# An antibody Fv against a Streptomyces helix-turn-helix protein

The starting design is an antibody Fv that sits against an arginine-rich, largely helical stretch of a Streptomyces helix-turn-helix domain-containing protein.

Starting design: VH: QVQLQQSGPELVRPGASVKISCKASGYDITKAETNWVKQRPGQGLEWIGWILPRLNEIKYNEKFKGKATLTVDKSSSTAFMQLSSLTSEDSAVYFCATLTKRDGMYWGQGTTVTVSS VL: DIVMTQAAFSNPVTLGTSASISCRSSKSVVFINGINLLYWYLQRPGQSPQLLIYRASNRASGVPDRFSGSGSGTDFALRISRVEAEDVGVYYCGQDLESTLTFGTGTKLELK

Target: MSGWIRQLRLERAREQLADPARSDVPVHLVAVRAGFEHHPVFTRAFRSAYGMSARDYRRRALLQETGTDRQTTVDSASTRRRPLPGG

Computed backbone of the complex, before any changes:
């Protein structure tokens, strides 16, 4: 896989891992959907590119409430009606 | 207000098991990470593991695999830790602590477990 | 695992003066979005730990502004201006970058 194509696929996977609507999708399926047919290849490439595992990244990204977080708990006054699909 | 209320102190015999509860209020326990921490008298903080229902994931410190089992009951908003095959080394205060989506960590009051012959 | 290193004791301080507590990590605790995943806790005698500082420099709700956190990467400090008697206790740094959380061994704040 060329370095440029691999980089694009890794960025797609990273974005999907940070998406709360996709928290139910297993990491290996995120990798396949981003274009990685072999999970060990994805695992090494992700760690090499980002300095951490995809699983560790997902956990931290979802806890940090980055700009993709559209769902809030009842502790925020605003979200009682429409939880985003995907969880 | 985020609050964690833990079950009361336990006095148990070697070889027994104990199950500590951590009742969460003021947030959705299924979207937060519940951590468990051991502190022996006069010692520092030792991380046991976390459970994150949103991802259907549990992570253990390798030292505690086979010793601790983490679960969450969504209907009662309660996290549990079971400690098995107790020895005197397990005598400690055990804390639950949560990271919420605001990146704040809140701690329970602690549960003292005393393993005595 | 990321090892967090703290001295067991602070330099003794007089009430009303400043204290500084250091924490070093064996590996960078910076998340890929640039945030330092470094936390400070205070445990007063007989109490559970209390969060003081999250993400290296942000005060938790209800924490007085005389507490401040600084540093990045692997070197961090907690500063307490105008130390009060209620600040006595053990200060822990902790990180949660890689799904294995680790704490420093704690630094006991001593008063003269």
């Amino acid at each position: 896989m060329s370095g440029w194509i691999r980089q694009l696929r890794l960025e797609r996977a990273r974005e999907q891992l940070a998406d709360p609507a996709r928290s139910d999708v297993p990491v290996h399926l995120v990798a396949v959907r981003a274009g990685f047919e072999h999970h060990p290849v994805f695992t090494r490439a992700f760690r090499s590119a980002y300095g951490m595992s995809a699983r560790d990244y997902r956990r931290r990204a979802l806890l940090q409430e980055t700009g993709t977080d559209r769902q809030t708990t009842v502790d925020s006054a605003s979200t009682r009606r429409r939880p985003l699909p995907g969880g | 207000q985020v609050q964690l209320q833990q079950s009361g102190p336990e006095l148990v015999r070697p070889g027994a098991s104990v199950k500590i509860s951590c009742k969460a209020s003021g947030y959705d326990i299924t979207k937060a990470e519940t951590n468990w921490v051991k502190q022996r008298p006069g010692q520092g903080l030792e991380w046991i593991g976390w459970i994150l229902p949103r991802l259907n994931e549990i992570k253990y410190n390798e030292k505690f695999k086979g010793k601790a089992t983490l679960t969450v009951d969504k209907s009662s908003s309660t996290a549990f830790m079971q400690l098995s095959s107790l020895t005197s080394e397990d005598s400690a205060v055990y804390f639950c602590a949560t990271l919420t989506k605001r990146d704040g960590m809140y701690w329970g009051q602690g549960t003292t477990v005393t393993v005595s012959s | 695992d990321i090892v967090m290193t703290q001295a067991a004791f602070s330099n003794p301080v007089t009430l009303g003066t400043s204290a500084s507590i250091s924490c070093r990590s064996s590996k960078s605790v910076v998340f890929i979005n640039g945030i330092n995943l470094l936390y400070w806790y205070l445990q007063r005698p007989g109490q559970s730990p209390q969060l003081l500082i999250y993400r290296a420099s942000n005060r938790a709700s209800g924490v007085p502004d005389r507490f401040s956190g600084s540093g990045s990467g692997t070197d961090f400090a907690l500063r307490i201006s105008r130390v009060e008697a209620e600040d006595v206790g053990v200060y822990y740094c902790g990180q949660d970058l890689e799904s294995t959380l680790t704490f420093g061994t704690g630094t006991k704040l001593e008063l003269k």

Binder residues are marked HC (heavy chain) or LC (light chain), and unmarked residues are the target's. Numbering is sequential along each chain. The structures and binding effects described here, however plausible, are computed rather than measured.

HC Glu33 forms a salt bridge with Arg59, HC Glu57 with Arg55, and LC Asp96 with Arg59 and Arg60. HC Trp50 and HC Leu55 rest against Arg59, while LC Phe31 and LC Ile32 cover a patch around Tyr57. Each mutant is made from the template, the best design so far.

## 1. HC Arg54Thr, LC Phe31Gln

Problem: HC Arg54 grazes Pro20, Ser23 and Leu62, while LC Phe31 lies against Met52, Tyr57, Arg60 and Ala61. What do neutral, polar replacements do?

Solution: Predicted binding is far weaker, and no reliable pose emerges. Glutamine may suit the largely hydrophobic patch poorly, though either mutation could be responsible.

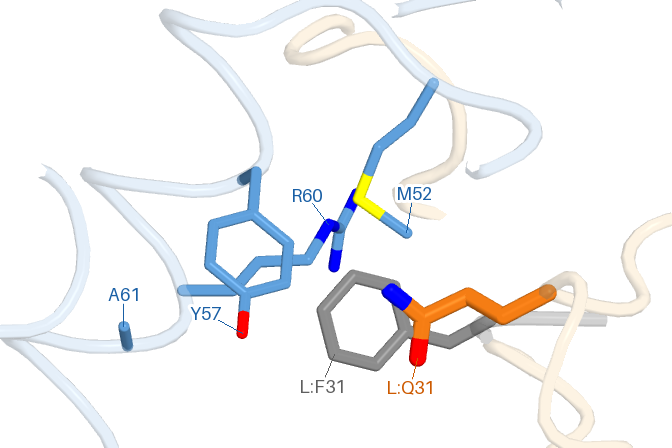
LC Phe31Gln beside Met52, Tyr57, Arg60 and Ala61, with the old side chain gray, the new orange and target residues blue. Each close-up shows one of several predicted models, with close polar atoms joined by dashes; the description keeps to bonds found in a majority of the models.

## 2. HC Lys31Gly, LC Ser99Trp

Problem: HC Lys31 has no stable contact, and LC Ser99 hydrogen-bonds to Asp56. What if one shrinks and the other grows?

Solution: The mutant is far less likely to bind, by the model, and cannot be placed reliably. Tryptophan may crowd a small polar site.

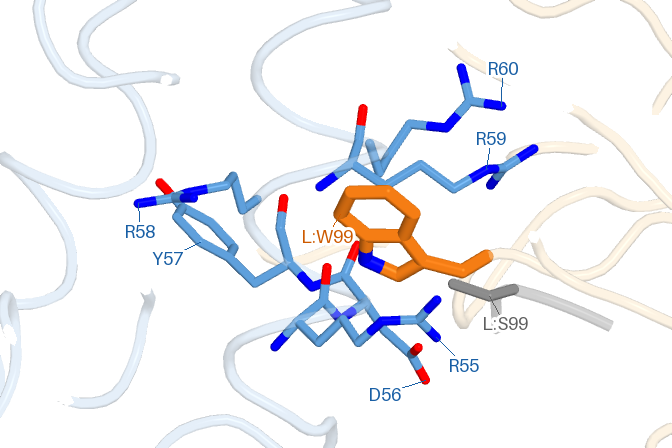
LC Ser99Trp, overlaid on the template's pose, near Arg55 through Arg60.

## 3. LC Ile32Pro, LC Leu37Val

Problem: LC Ile32 touches Tyr50 and Tyr57, and LC Leu37 touches Arg60. How do more compact residues fare?

Solution: The modelled interface improves, and this mutant becomes the template. In a shifted pose, both positions keep their partners and proline adds Met52. LC Glu98 gains a backbone hydrogen bond to Arg59, although it nears the like-charged Asp56. HC Lys59 moves away from Arg55, as does the backbone of HC Ile58. Broader packing and relief of that lysine's repulsion may both help.

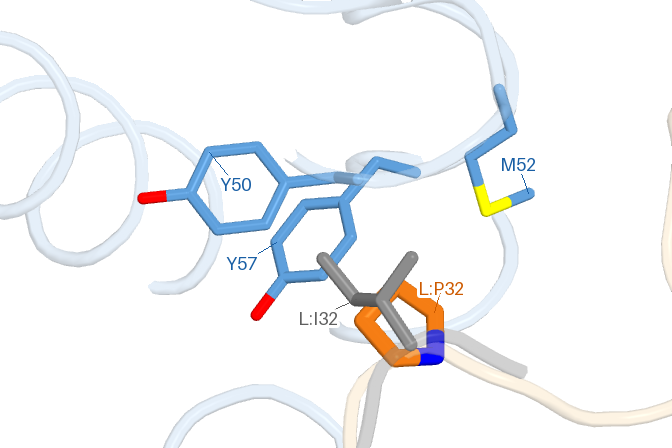
LC Ile32Pro in the new pose, with Tyr50, Met52 and Tyr57.

## 4. HC Ala32Gly, LC Phe31Val

Problem: HC Ala32 lacks a lasting contact, whereas LC Phe31 still meets Met52, Tyr57, Arg60 and Ala61. What does trimming both do?

Solution: This is a poorer predicted binder. Valine keeps only Met52, and Arg60 loses its packing with LC Val37 and its salt bridge with LC Asp96. Together with the glutamine mutant, this suggests that the broad aromatic ring matters.

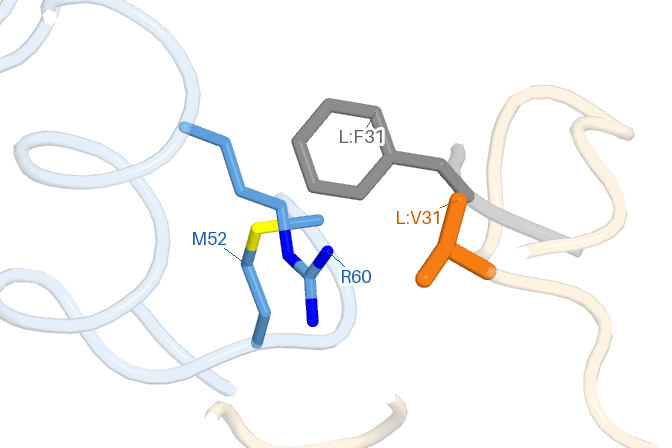
LC Phe31Val in the new pose, with Met52 and Arg60.

## 5. HC Lys101Arg, LC Val37Leu

Problem: HC Lys101 brushes Gly67 and Thr68, and LC Val37 rests on Arg60. What follows from these conservative swaps?

Solution: Predicted binding is about the same, so the template stays. Arginine packs against Gly67 and Thr68, and leucine retains Arg60. Both positions seem to tolerate similar chemistry.

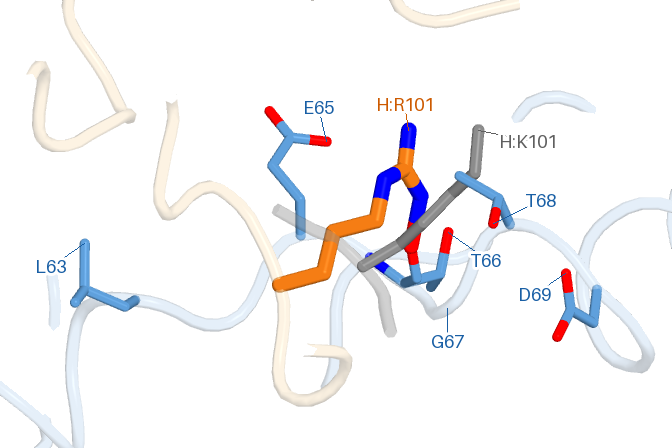
HC Lys101Arg near Glu65, Gly67 and Thr68.

## 6. HC Lys101Trp, LC Asn33Ser

Problem: HC Lys101 skims Gly67 and Thr68, while LC Asn33 has no regular partner. How do tryptophan and serine compare?

Solution: The modelled interface deteriorates sharply. The pose shifts, tryptophan lies against Gly67, and serine has no lasting contact. Losing the positive charge may matter, but the contacts do not explain so large a drop.

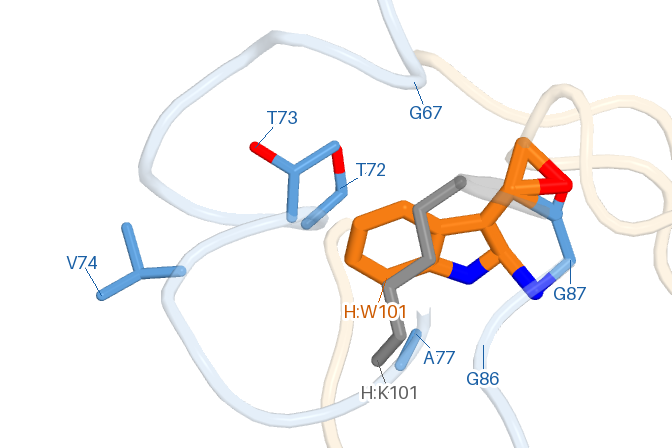
HC Lys101Trp in the new pose, near Gly67, Thr72 and Val74.

## 7. LC Tyr39Lys, LC Asp96Ile

Problem: LC Tyr39 lightly touches Arg60, and LC Asp96 pairs with Arg59 and Arg60. What happens when the charges change?

Solution: The mutant is expected to be a much weaker binder, with no dependable pose. Removing an acid and adding a base probably makes this site repel arginines.

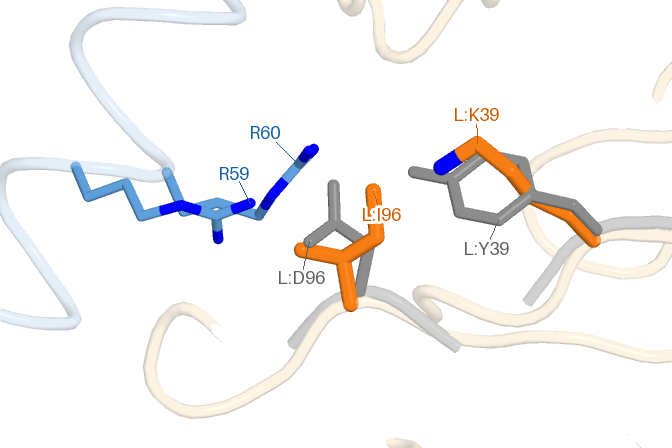
LC Asp96Ile and LC Tyr39Lys, overlaid on the template's pose, with Arg59 and Arg60.

## 8. HC Thr34Ser, LC Ile35Val

Problem: HC Thr34 makes no consistent contact, and LC Ile35 just reaches Gln64. What does removing a methyl group from each do?

Solution: Predicted binding is stronger, making this the template. Neither new residue holds the target, but the pose shifts: HC Lys31 gains packing and a backbone hydrogen bond with Gln64, and HC Arg102 forms a salt bridge with Asp69. The benefit appears indirect and cannot be assigned to either mutation.

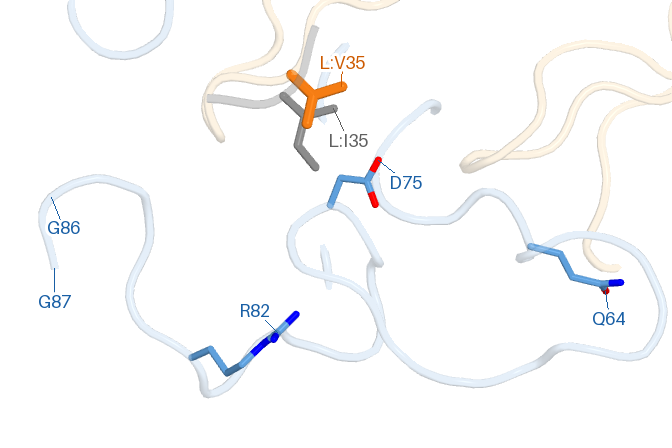
LC Ile35Val near Gln64, Asp75 and Arg82.

## 9. HC Thr100Val, LC Leu101Tyr

Problem: HC Thr100 sits against Thr66, and LC Leu101 grazes Arg59. What if one loses a hydroxyl and the other gains a phenol?

Solution: The mutant is less likely to bind, by the model. Tyrosine hydrogen-bonds to Arg59, but valine only brushes Leu63, and HC Lys31 releases Gln64. Losses along this target loop may outweigh the gain.

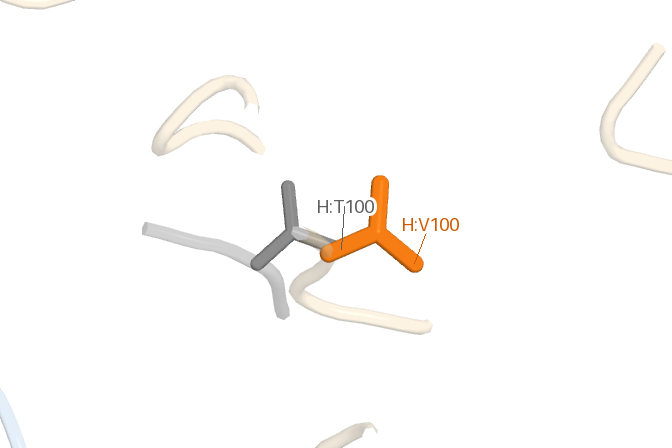
HC Thr100Val in the new pose, with no target residue close enough to draw.

## 10. HC Lys59Thr, HC Thr100Val

Problem: HC Lys59 has no steady partner, while HC Thr100 contacts Thr66. How does valine fare in this pairing?

Solution: Predicted binding is weaker. HC Thr59 hydrogen-bonds to Arg55, but valine loses Thr66, HC Lys31 loses Gln64 and HC Leu52 loses Leu63. The recurring valine is suspect, though never tested alone.

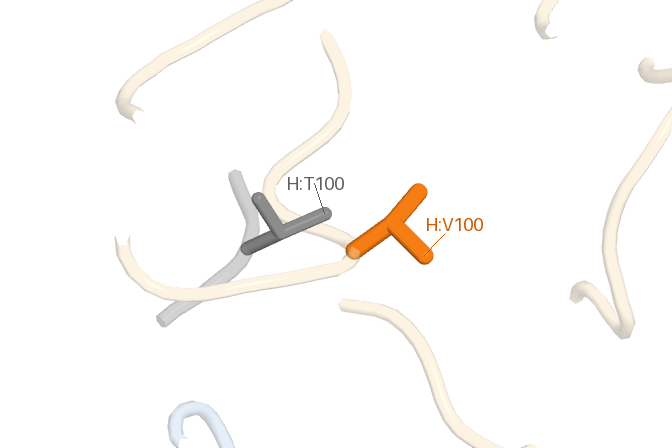
HC Thr100Val in this mutant's pose, with no target residue within drawing range.

## 11. HC Lys59Thr, HC Arg102Asp

Problem: HC Lys59 is unengaged, and HC Arg102 pairs with Asp69. What comes of neutralizing one charge and reversing the other?

Solution: The modelled interface deteriorates. Threonine again bonds to Arg55, but aspartate finds no partner and HC Lys31 leaves Gln64. Losing the Asp69 salt bridge plausibly contributes.

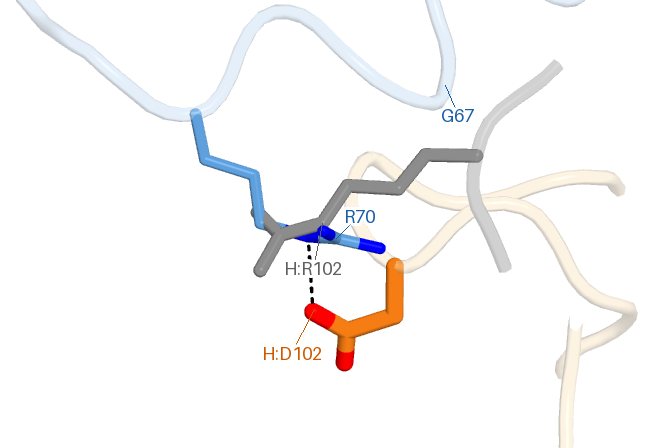
HC Arg102Asp in the new pose, near Gly67 and Arg70.

## 12. HC Lys31Arg, LC Asn33Lys

Problem: HC Lys31 holds Gln64, and LC Asn33 now touches Asp75. How do these basic replacements behave?

Solution: The result is a poorer predicted binder. Arginine preserves the Gln64 contacts, but lysine does not engage Asp75, and HC Arg54 loses a hydrogen bond to the Leu62 backbone. Opposite charges apparently need suitable geometry too.

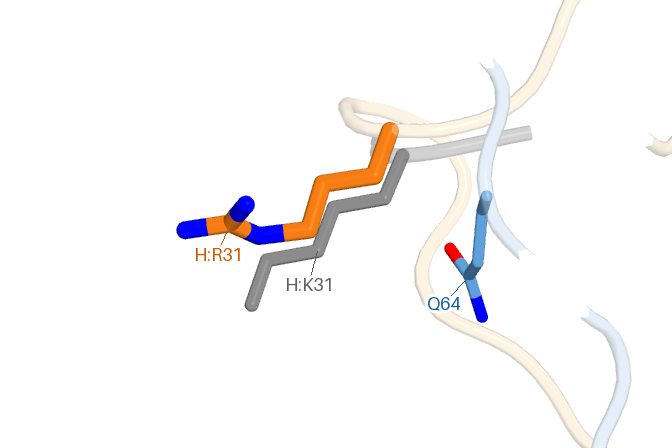
HC Lys31Arg beside Gln64.

## 13. HC Glu33Tyr, HC Leu55Trp

Problem: HC Glu33 pairs with Arg59, and HC Leu55 nestles among Ser23, Arg58, Arg59 and Leu62. What do aromatics do here?

Solution: Predicted binding is much weaker. Tyrosine packs against Arg59 and Leu63, while tryptophan bonds to the Ser23 backbone but leaves Arg59. These additions probably cannot replace glutamate's salt bridge, and their bulk may drive the accompanying shift in pose.

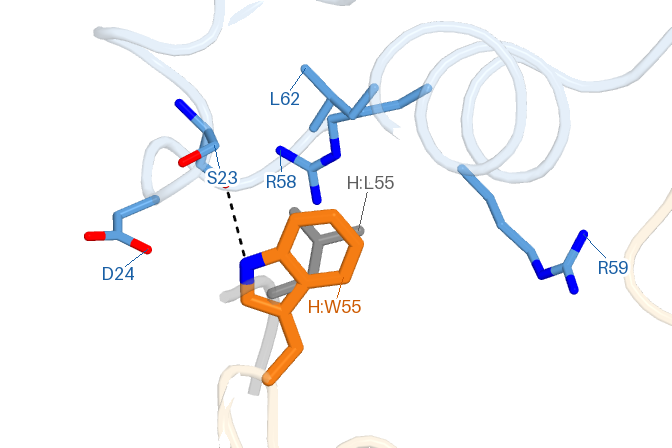
HC Leu55Trp with Ser23, Arg58, Arg59 and Leu62.

## 14. HC Lys101Asp, LC Arg55His

Problem: HC Lys101 now hydrogen-bonds with Arg60, Ala61 and Gln64 and lies against Ala61 and Leu63. LC Arg55 skims Asp75. What follows from replacing both bases?

Solution: The mutant is expected to be a far weaker binder. Aspartate scarcely reaches Leu63, and histidine has no stable contact. A short acid probably cannot reproduce lysine's reach or donate its bond to the Ala61 backbone.

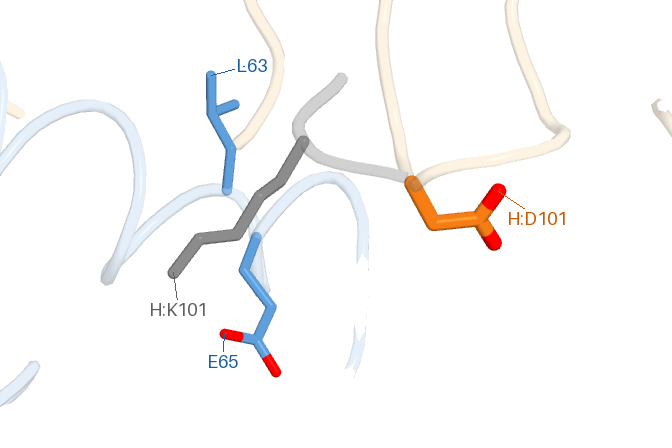
HC Lys101Asp in the new pose, near Leu63 and Glu65.

## 15. HC Lys101Glu, HC Arg102Asn

Problem: HC Lys101 contacts Arg60, Ala61, Leu63 and Gln64, and HC Arg102 pairs with Asp69. How do a longer acid and an amide compare?

Solution: By the model, the mutant is far less likely to bind, and its placement is uncertain. Losing both positive charges near Glu65 and Asp69 is a likely cause.

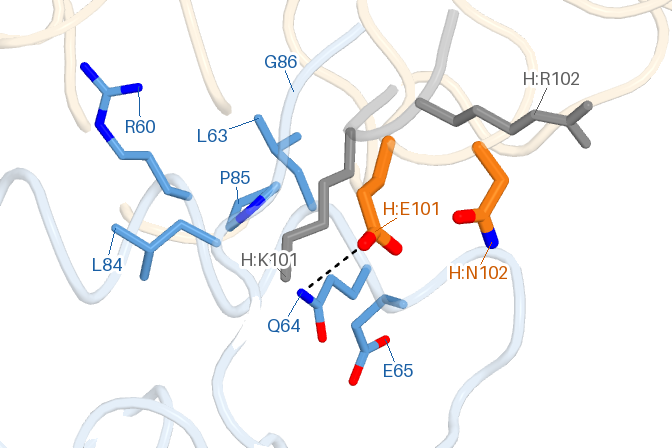
HC Lys101Glu and HC Arg102Asn near Arg60, Leu63, Gln64 and Glu65.

## What the target wants

The best design is mutant 8, carrying HC Thr34Ser, LC Ile32Pro, LC Ile35Val and LC Leu37Val. It is a far better predicted binder than the start, with a moderately confident interface.

Final design: VH: QVQLQQSGPELVRPGASVKISCKASGYDITKAESNWVKQRPGQGLEWIGWILPRLNEIKYNEKFKGKATLTVDKSSSTAFMQLSSLTSEDSAVYFCATLTKRDGMYWGQGTTVTVSS VL: DIVMTQAAFSNPVTLGTSASISCRSSKSVVFPNGVNVLYWYLQRPGQSPQLLIYRASNRASGVPDRFSGSGSGTDFALRISRVEAEDVGVYYCGQDLESTLTFGTGTKLELK

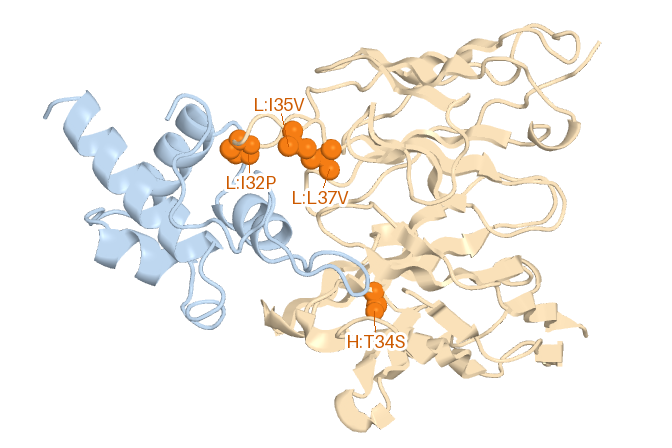
The final complex, with the target pale blue, the binder pale orange and mutated side chains as orange spheres.

The predictions favor acids facing the target's arginines, especially HC Glu33 at Arg59 and LC Asp96 at Arg60, with HC Trp50 and HC Leu55 packed alongside. They favor aromatic LC Phe31 and compact LC Pro32 over Met52 and Tyr57, and a small polar residue at LC position 99. Along the loop from Leu63 to Asp69, they prefer HC Thr100 followed by long, basic side chains.

The changes they disfavor, all tested in pairs, include removing those charges, shrinking LC Phe31 and introducing bulky aromatics. In these models, a new hydrogen bond does not make up for a loosened hold around Gln64.